The target was the Speckle-type POZ protein of Orchesella cincta.

Target sequence: MIENETNTLVISDFDDVVVKGMLEYLYTGTTYCMAERAPELLQIAEKYNLEGLKENCEYAMAESLSHENAGMFLVLAHTHNAPHLKQRTVGFINW

Starting minibinder sequence: DIDKELKKAAKLVKEIGDEAVREAFEELISVLNKGKASRRKAMKILKNFIKALEFFKKKNKKKKKKKKKKKKKKRRRRRRRFRRRRR

All structures and outcomes reported here were predicted computationally, and none was tested by experiment.

The first step introduced K59R into the binder, and the variant outperformed the starting design in silico. Neither lysine nor arginine at this helix 3 position made a persistent target contact, so local interactions did not explain the gain. The binder did shift, bringing its A20 and E23 against target H78 and its A24 against target L74. The variant became the parent sequence, the best design so far and the basis for further substitutions.

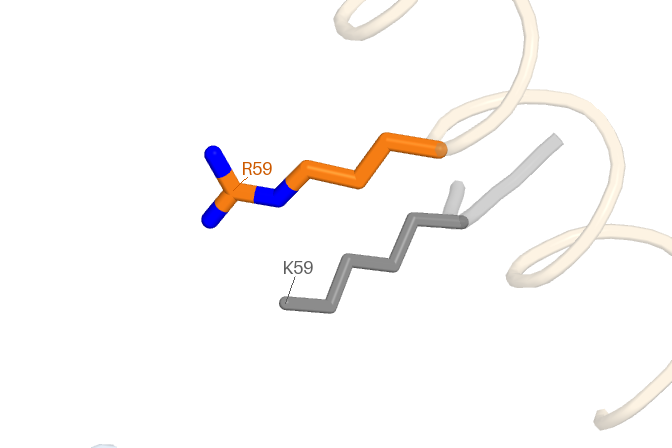
K59R, with the old side chain in gray and the new one in orange; target residues, blue in close-ups, are too distant to appear here. Only one of the repeated predictions is pictured each time, with dashes for its possible hydrogen bonds; the description keeps to bonds found in a majority of the models.

With N48K, in helix 3, the binder underperformed the parent sequence in silico. N48 had hydrogen-bonded to the backbone of target H67 and rested against H67 and E68, whereas the variant could not be placed reliably on the target. The longer, charged lysine may have fitted poorly so near the target's main chain. Asparagine was retained.

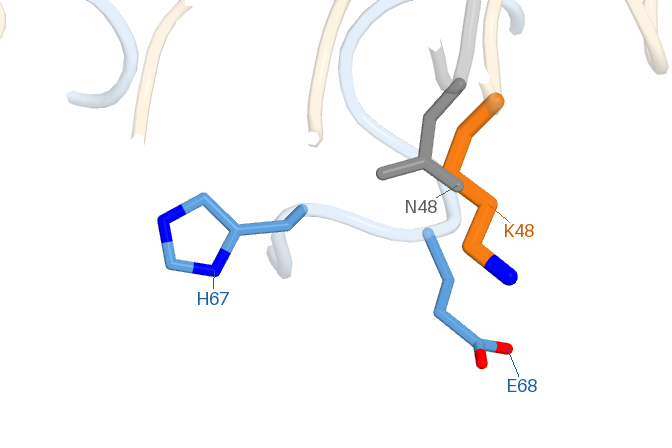
N48K beside target H67 and E68.

The helix 2 substitution A24F underperformed by a wide margin in silico and was discarded. The methyl group of A24 had sat against target L74, V75 and H78, and with phenylalanine no dependable binding mode was predicted. Although this patch was largely hydrophobic, it probably lacked room for an aromatic ring.

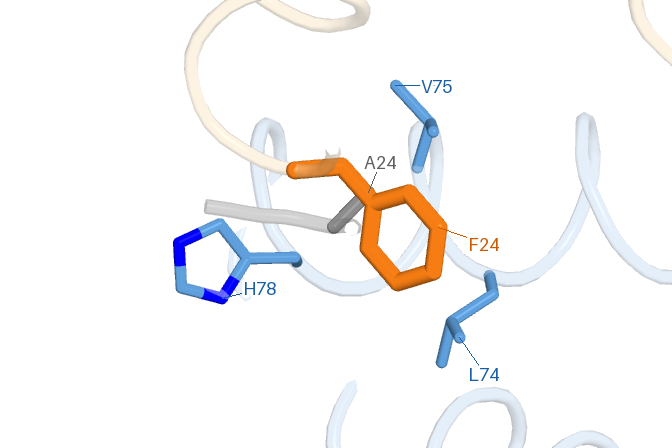
A24F with target L74, V75 and H78.

The next step combined A24S, L28A, K41I and N48R, and greatly underperformed the parent sequence in silico, so none was kept. In helix 2, A24 had touched target L74, V75 and H78, and L28 had touched target I93. In helix 3, K41 and N48 had hydrogen-bonded to the target backbone at F92 and H67, respectively. The variant had no well-defined position on the target. Reduced nonpolar surface, loss of the lysine's hydrogen bond and crowding by arginine were all plausible causes that could not be separated.

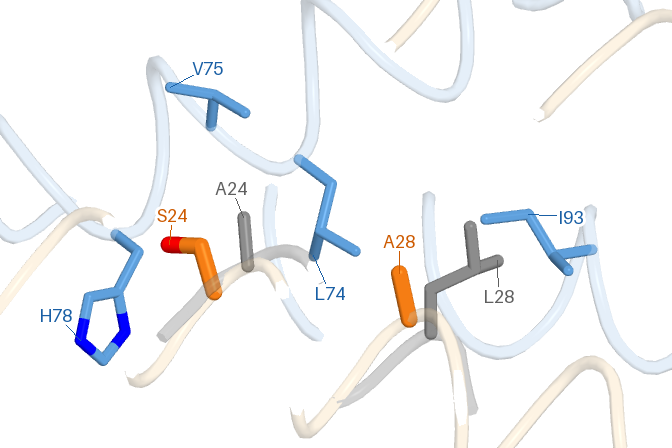
A24S and L28A near target L74, V75, H78 and I93.

A20V, in helix 2, underperformed in silico and was dropped. A20 had lain against target H78 and T79, but the placement of the valine variant was uncertain. Valine branches close to the backbone and favors helices less than alanine, so its shape may have mattered more than its added size.

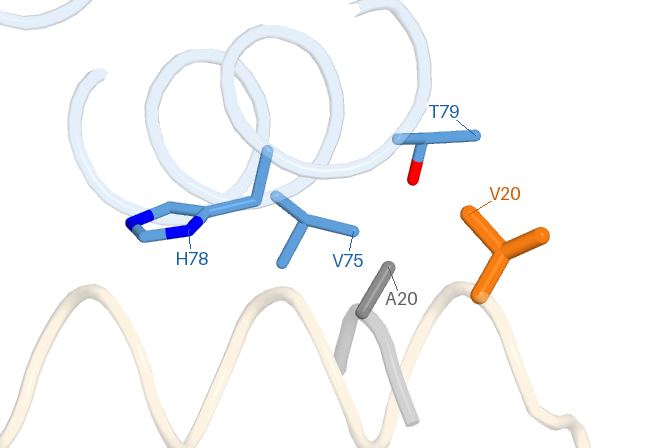
A20V, superimposed on the parent's pose, with target V75, H78 and T79.

A37H, in the loop between helices 2 and 3, outperformed the parent sequence in silico and was carried forward. Alanine had only grazed target I93 and N94. Histidine hydrogen-bonded to the I93 backbone and packed against I93 and W95, suggesting a benefit from greater reach and a polar group. The binder also moved: its K44 formed a salt bridge with target E68 and its N48 bonded to the E68 backbone, while its K41 lost the hydrogen bond to target F92.

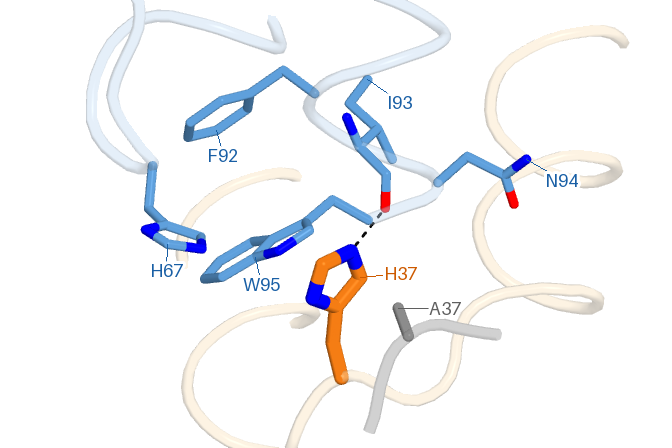
A37H among target H67, F92, I93, N94 and W95.

In the same loop, G35S outperformed its parent in silico and was adopted. Glycine had made marginal contact with target N94, and serine settled against that residue, although binder E27 lost its packing with target H78. The small side chain may have filled a gap or restrained the flexible loop.

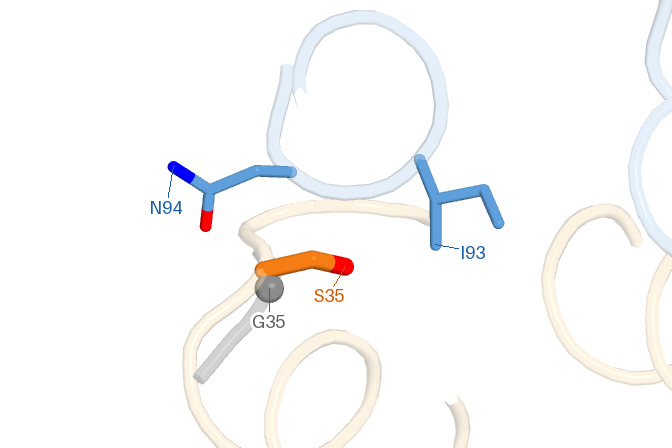
G35S next to target I93 and N94.

A step to F49Q, in helix 3, underperformed severely in silico. F49 had covered target G71 and V75, and no reliable complex was predicted with glutamine. A glycine in a helix leaves a shallow hollow that an aromatic ring can fill, and a flexible polar amide was probably a poor replacement there. Phenylalanine stayed.

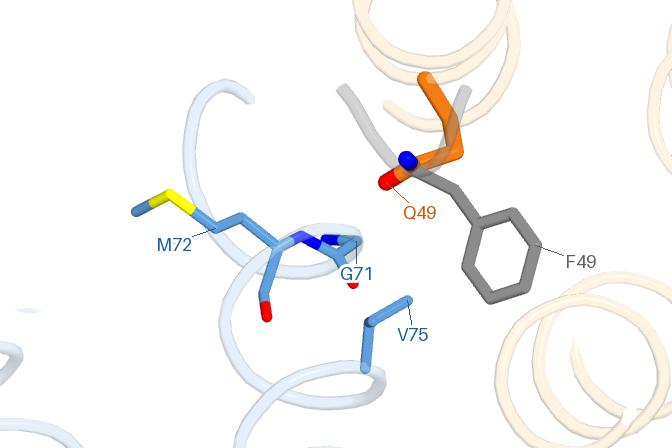
F49Q facing target G71, M72 and V75.

Together, D1S and A20K outperformed the parent sequence in silico, and both were kept. Residue 1 had no lasting target contact in either form. K20 lay against target H78 and T79, as alanine had, and binder V31 gained a contact with target V90. Unlike valine, lysine is unbranched and suits a helix, which may explain its acceptance, but the gain could not be assigned to either substitution.

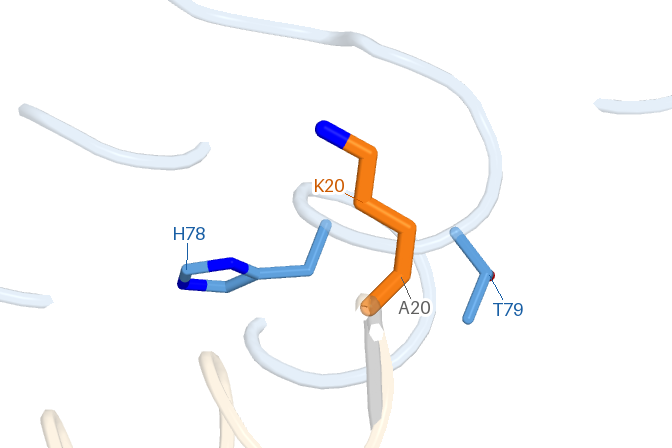
A20K alongside target H78 and T79.

The combination of H37K in the loop with K41A, N48S and A52G in helix 3 outperformed in silico and became the parent sequence. K37 lay across target H67, I93 and W95 and hydrogen-bonded to the F92 backbone, much as binder K41 once had, while A41 still touched target H67. S48 preserved the asparagine's hydrogen bonds to the backbone of target G71 and M72 and added a bond between its own main chain and that of M72. G52 largely gave up alanine's contacts with target M72 and V75, and binder R59 gained a salt bridge to target D13. Smaller side chains may have let helix 3 approach more closely, though none was tested alone.

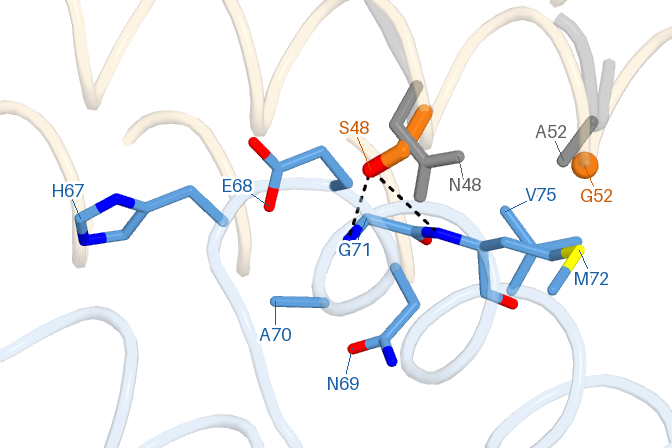
N48S and A52G with the target segment from H67 to M72, and V75.

A variant carrying L28K, V31S and K37R strongly underperformed in silico and was set aside. In helix 2, L28 had contacted target L74, and V31 had contacted target I93 and N94, close to where K37 held the loop. No trustworthy pose emerged for the variant. Placing charged and polar groups against a hydrophobic patch was a likely cause, although a contribution from K37R was not excluded.

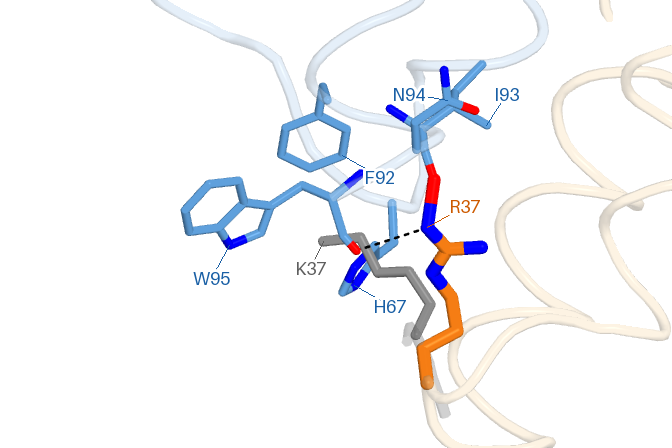
K37R near target H67, F92, I93, N94 and W95.

When V31L, K44H and F55M were introduced, the binder outperformed the parent sequence in silico, and all three were retained. L31 reached target V90 as well as I93 and N94. In helix 3, H44 stayed against target H67 but lost the lysine's salt bridge to target E68, and residue 55 moved from target Q43 to M72 and L76. Broader hydrophobic packing may have outweighed the lost charge pair and the reduced packing of binder L32 and S35, but the individual effects were unresolved.

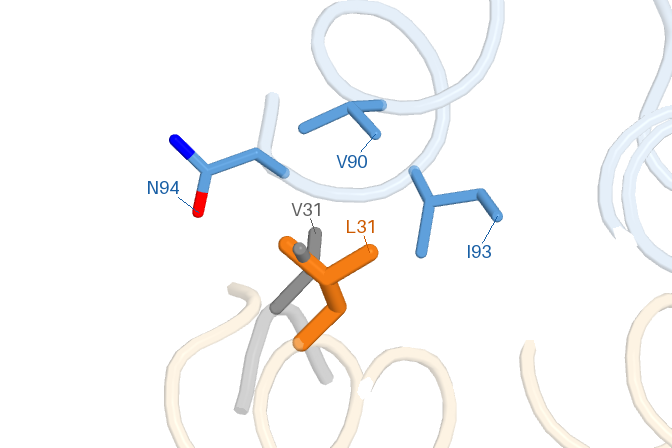
V31L against target V90, I93 and N94.

E27R, S35N, F49E and K62R, made in one step, underperformed heavily in silico and were not kept. E27 had formed a hydrogen bond to target H78 and a salt bridge with target K86, S35 had bonded to the backbone of target I93, and K62 had only brushed target D13. The variant's placement was unreliable. Charge reversal near target K86 could have contributed, as could a carboxylate replacing the ring over target G71 and V75, in keeping with the F49Q result.

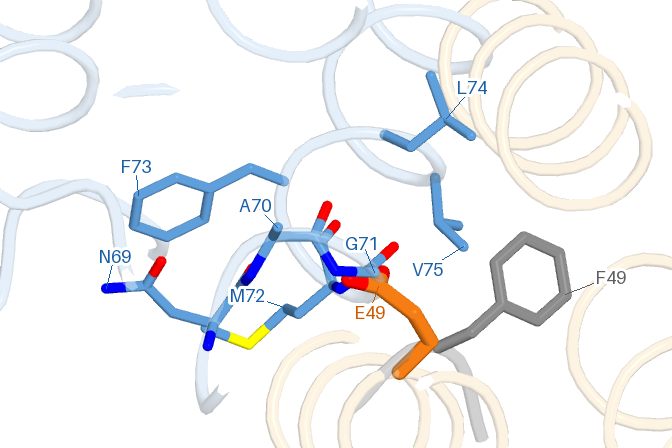
F49E, superimposed on the parent's pose, with the target segment from N69 to V75.

Four helix 2 substitutions, V21A, E27G, L28P and L31M, underperformed in silico, leaving the parent sequence unchanged. A21, G27 and M31 made no sustained target contacts, so the salt bridge to target K86 and the leucine's packing around target V90 disappeared. P28 touched target L74 and I93 in a shifted pose, and binder S35 lost its hydrogen bond to the target. Glycine and proline both tend to destabilize helices and may have distorted this one.

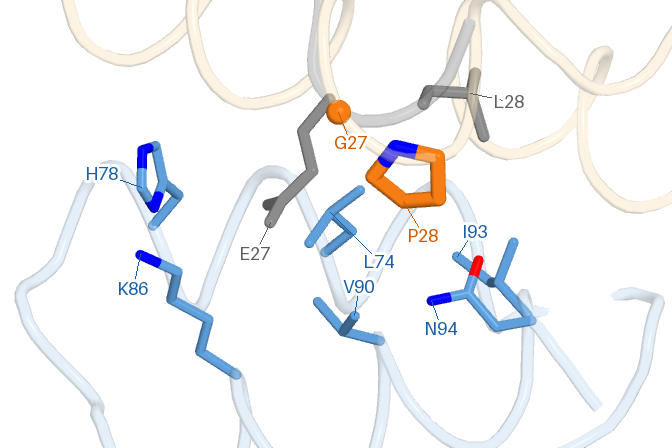
L28P and E27G with target L74, H78, K86, V90, I93 and N94.

F56Y, in helix 3, performed on a par with the parent sequence in silico and was not adopted. Both rings rested on target T79, suggesting that the added hydroxyl made little difference.

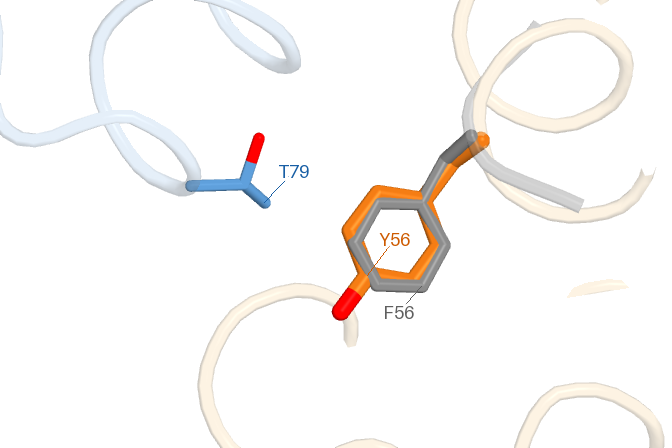
F56Y beside target T79.

Pairing K37S with F49W gave a variant that substantially underperformed in silico, and neither was retained. Serine kept only a glancing contact with target I93, losing the lysine's packing against target H67 and W95 and its hydrogen bond to F92. W49 still covered target G71 and V75, while binder E27 lost its hydrogen bond to target H78. The shortened residue 37 offered the most visible explanation, but a cost from the bulkier tryptophan remained possible.

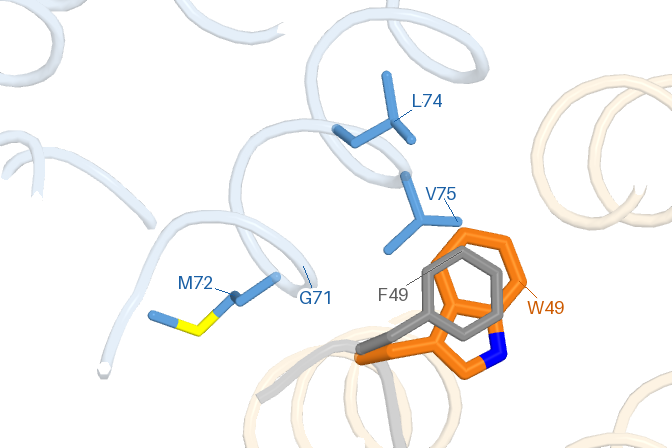
F49W facing target G71, M72, L74 and V75.

A step comprising E23Q, K37R, F56Y and K63N roughly matched the parent sequence in silico and did not replace it. R37 kept the hydrogen bond to the backbone of target F92, added one to H67, and packed against H67, F92 and W95. Y56 remained on target T79, and binder residues 23 and 63 still only skimmed target H78 and D13, respectively. Arginine thus appeared able to stand in for lysine, pointing to L28K or V31S as the likelier cause of the earlier decline that involved K37R.

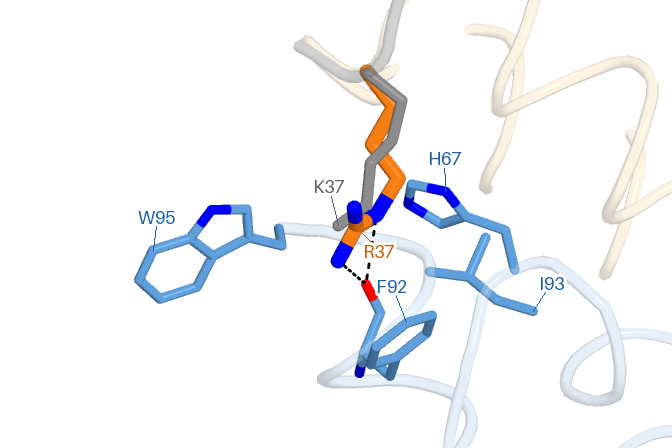
K37R with target H67, F92, I93 and W95.

The best design overall was the one produced by the V31L, K44H and F55M step. It far outperformed the starting design in silico, and its interface was predicted with confidence.

Final sequence: SIDKELKKAAKLVKEIGDEKVREAFEELISLLNKSKKSRRAAMHILKSFIKGLEMFKKRNKKKKKKKKKKKKKKRRRRRRRFRRRRR

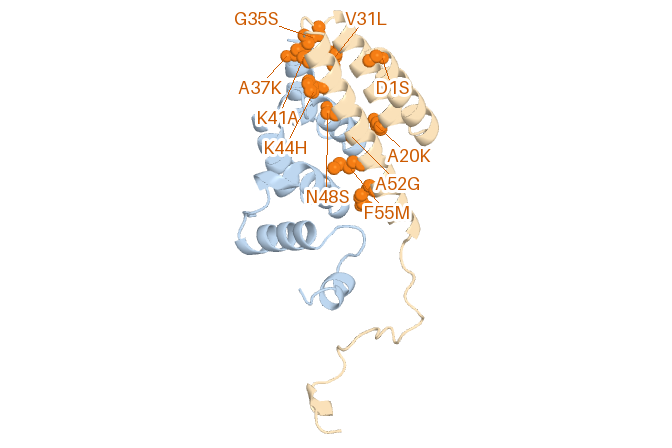
The final complex, with the target in pale blue, the binder in pale orange and the side chains that differ from the start as orange spheres.

Against this target, the predictions favored a binder that covered a hydrophobic surface and hydrogen-bonded to the exposed backbone beside it. The nonpolar contacts came from binder F49 over target G71 and V75, L28 on target L74, L31 on target V90 and I93, and M55 on target M72 and L76. Phenylalanine and tyrosine served about equally at binder position 56. In the loop, the preferred residues were serine at 35 and a long hydrogen-bond donor, lysine or arginine, at 37 to reach the backbone of target F92. Small side chains suited the close approaches at binder A24 and S48, and binder E27 supplied an acidic partner for target K86.

The predictions disfavored an aromatic ring at binder position 24, branched valine at 20, a long basic residue at 48 and a polar residue at 49. On the less direct evidence of combined substitutions, they also argued against a short side chain at 37, polar residues at 28 and 31, charge reversal at 27, and glycine or proline within helix 2.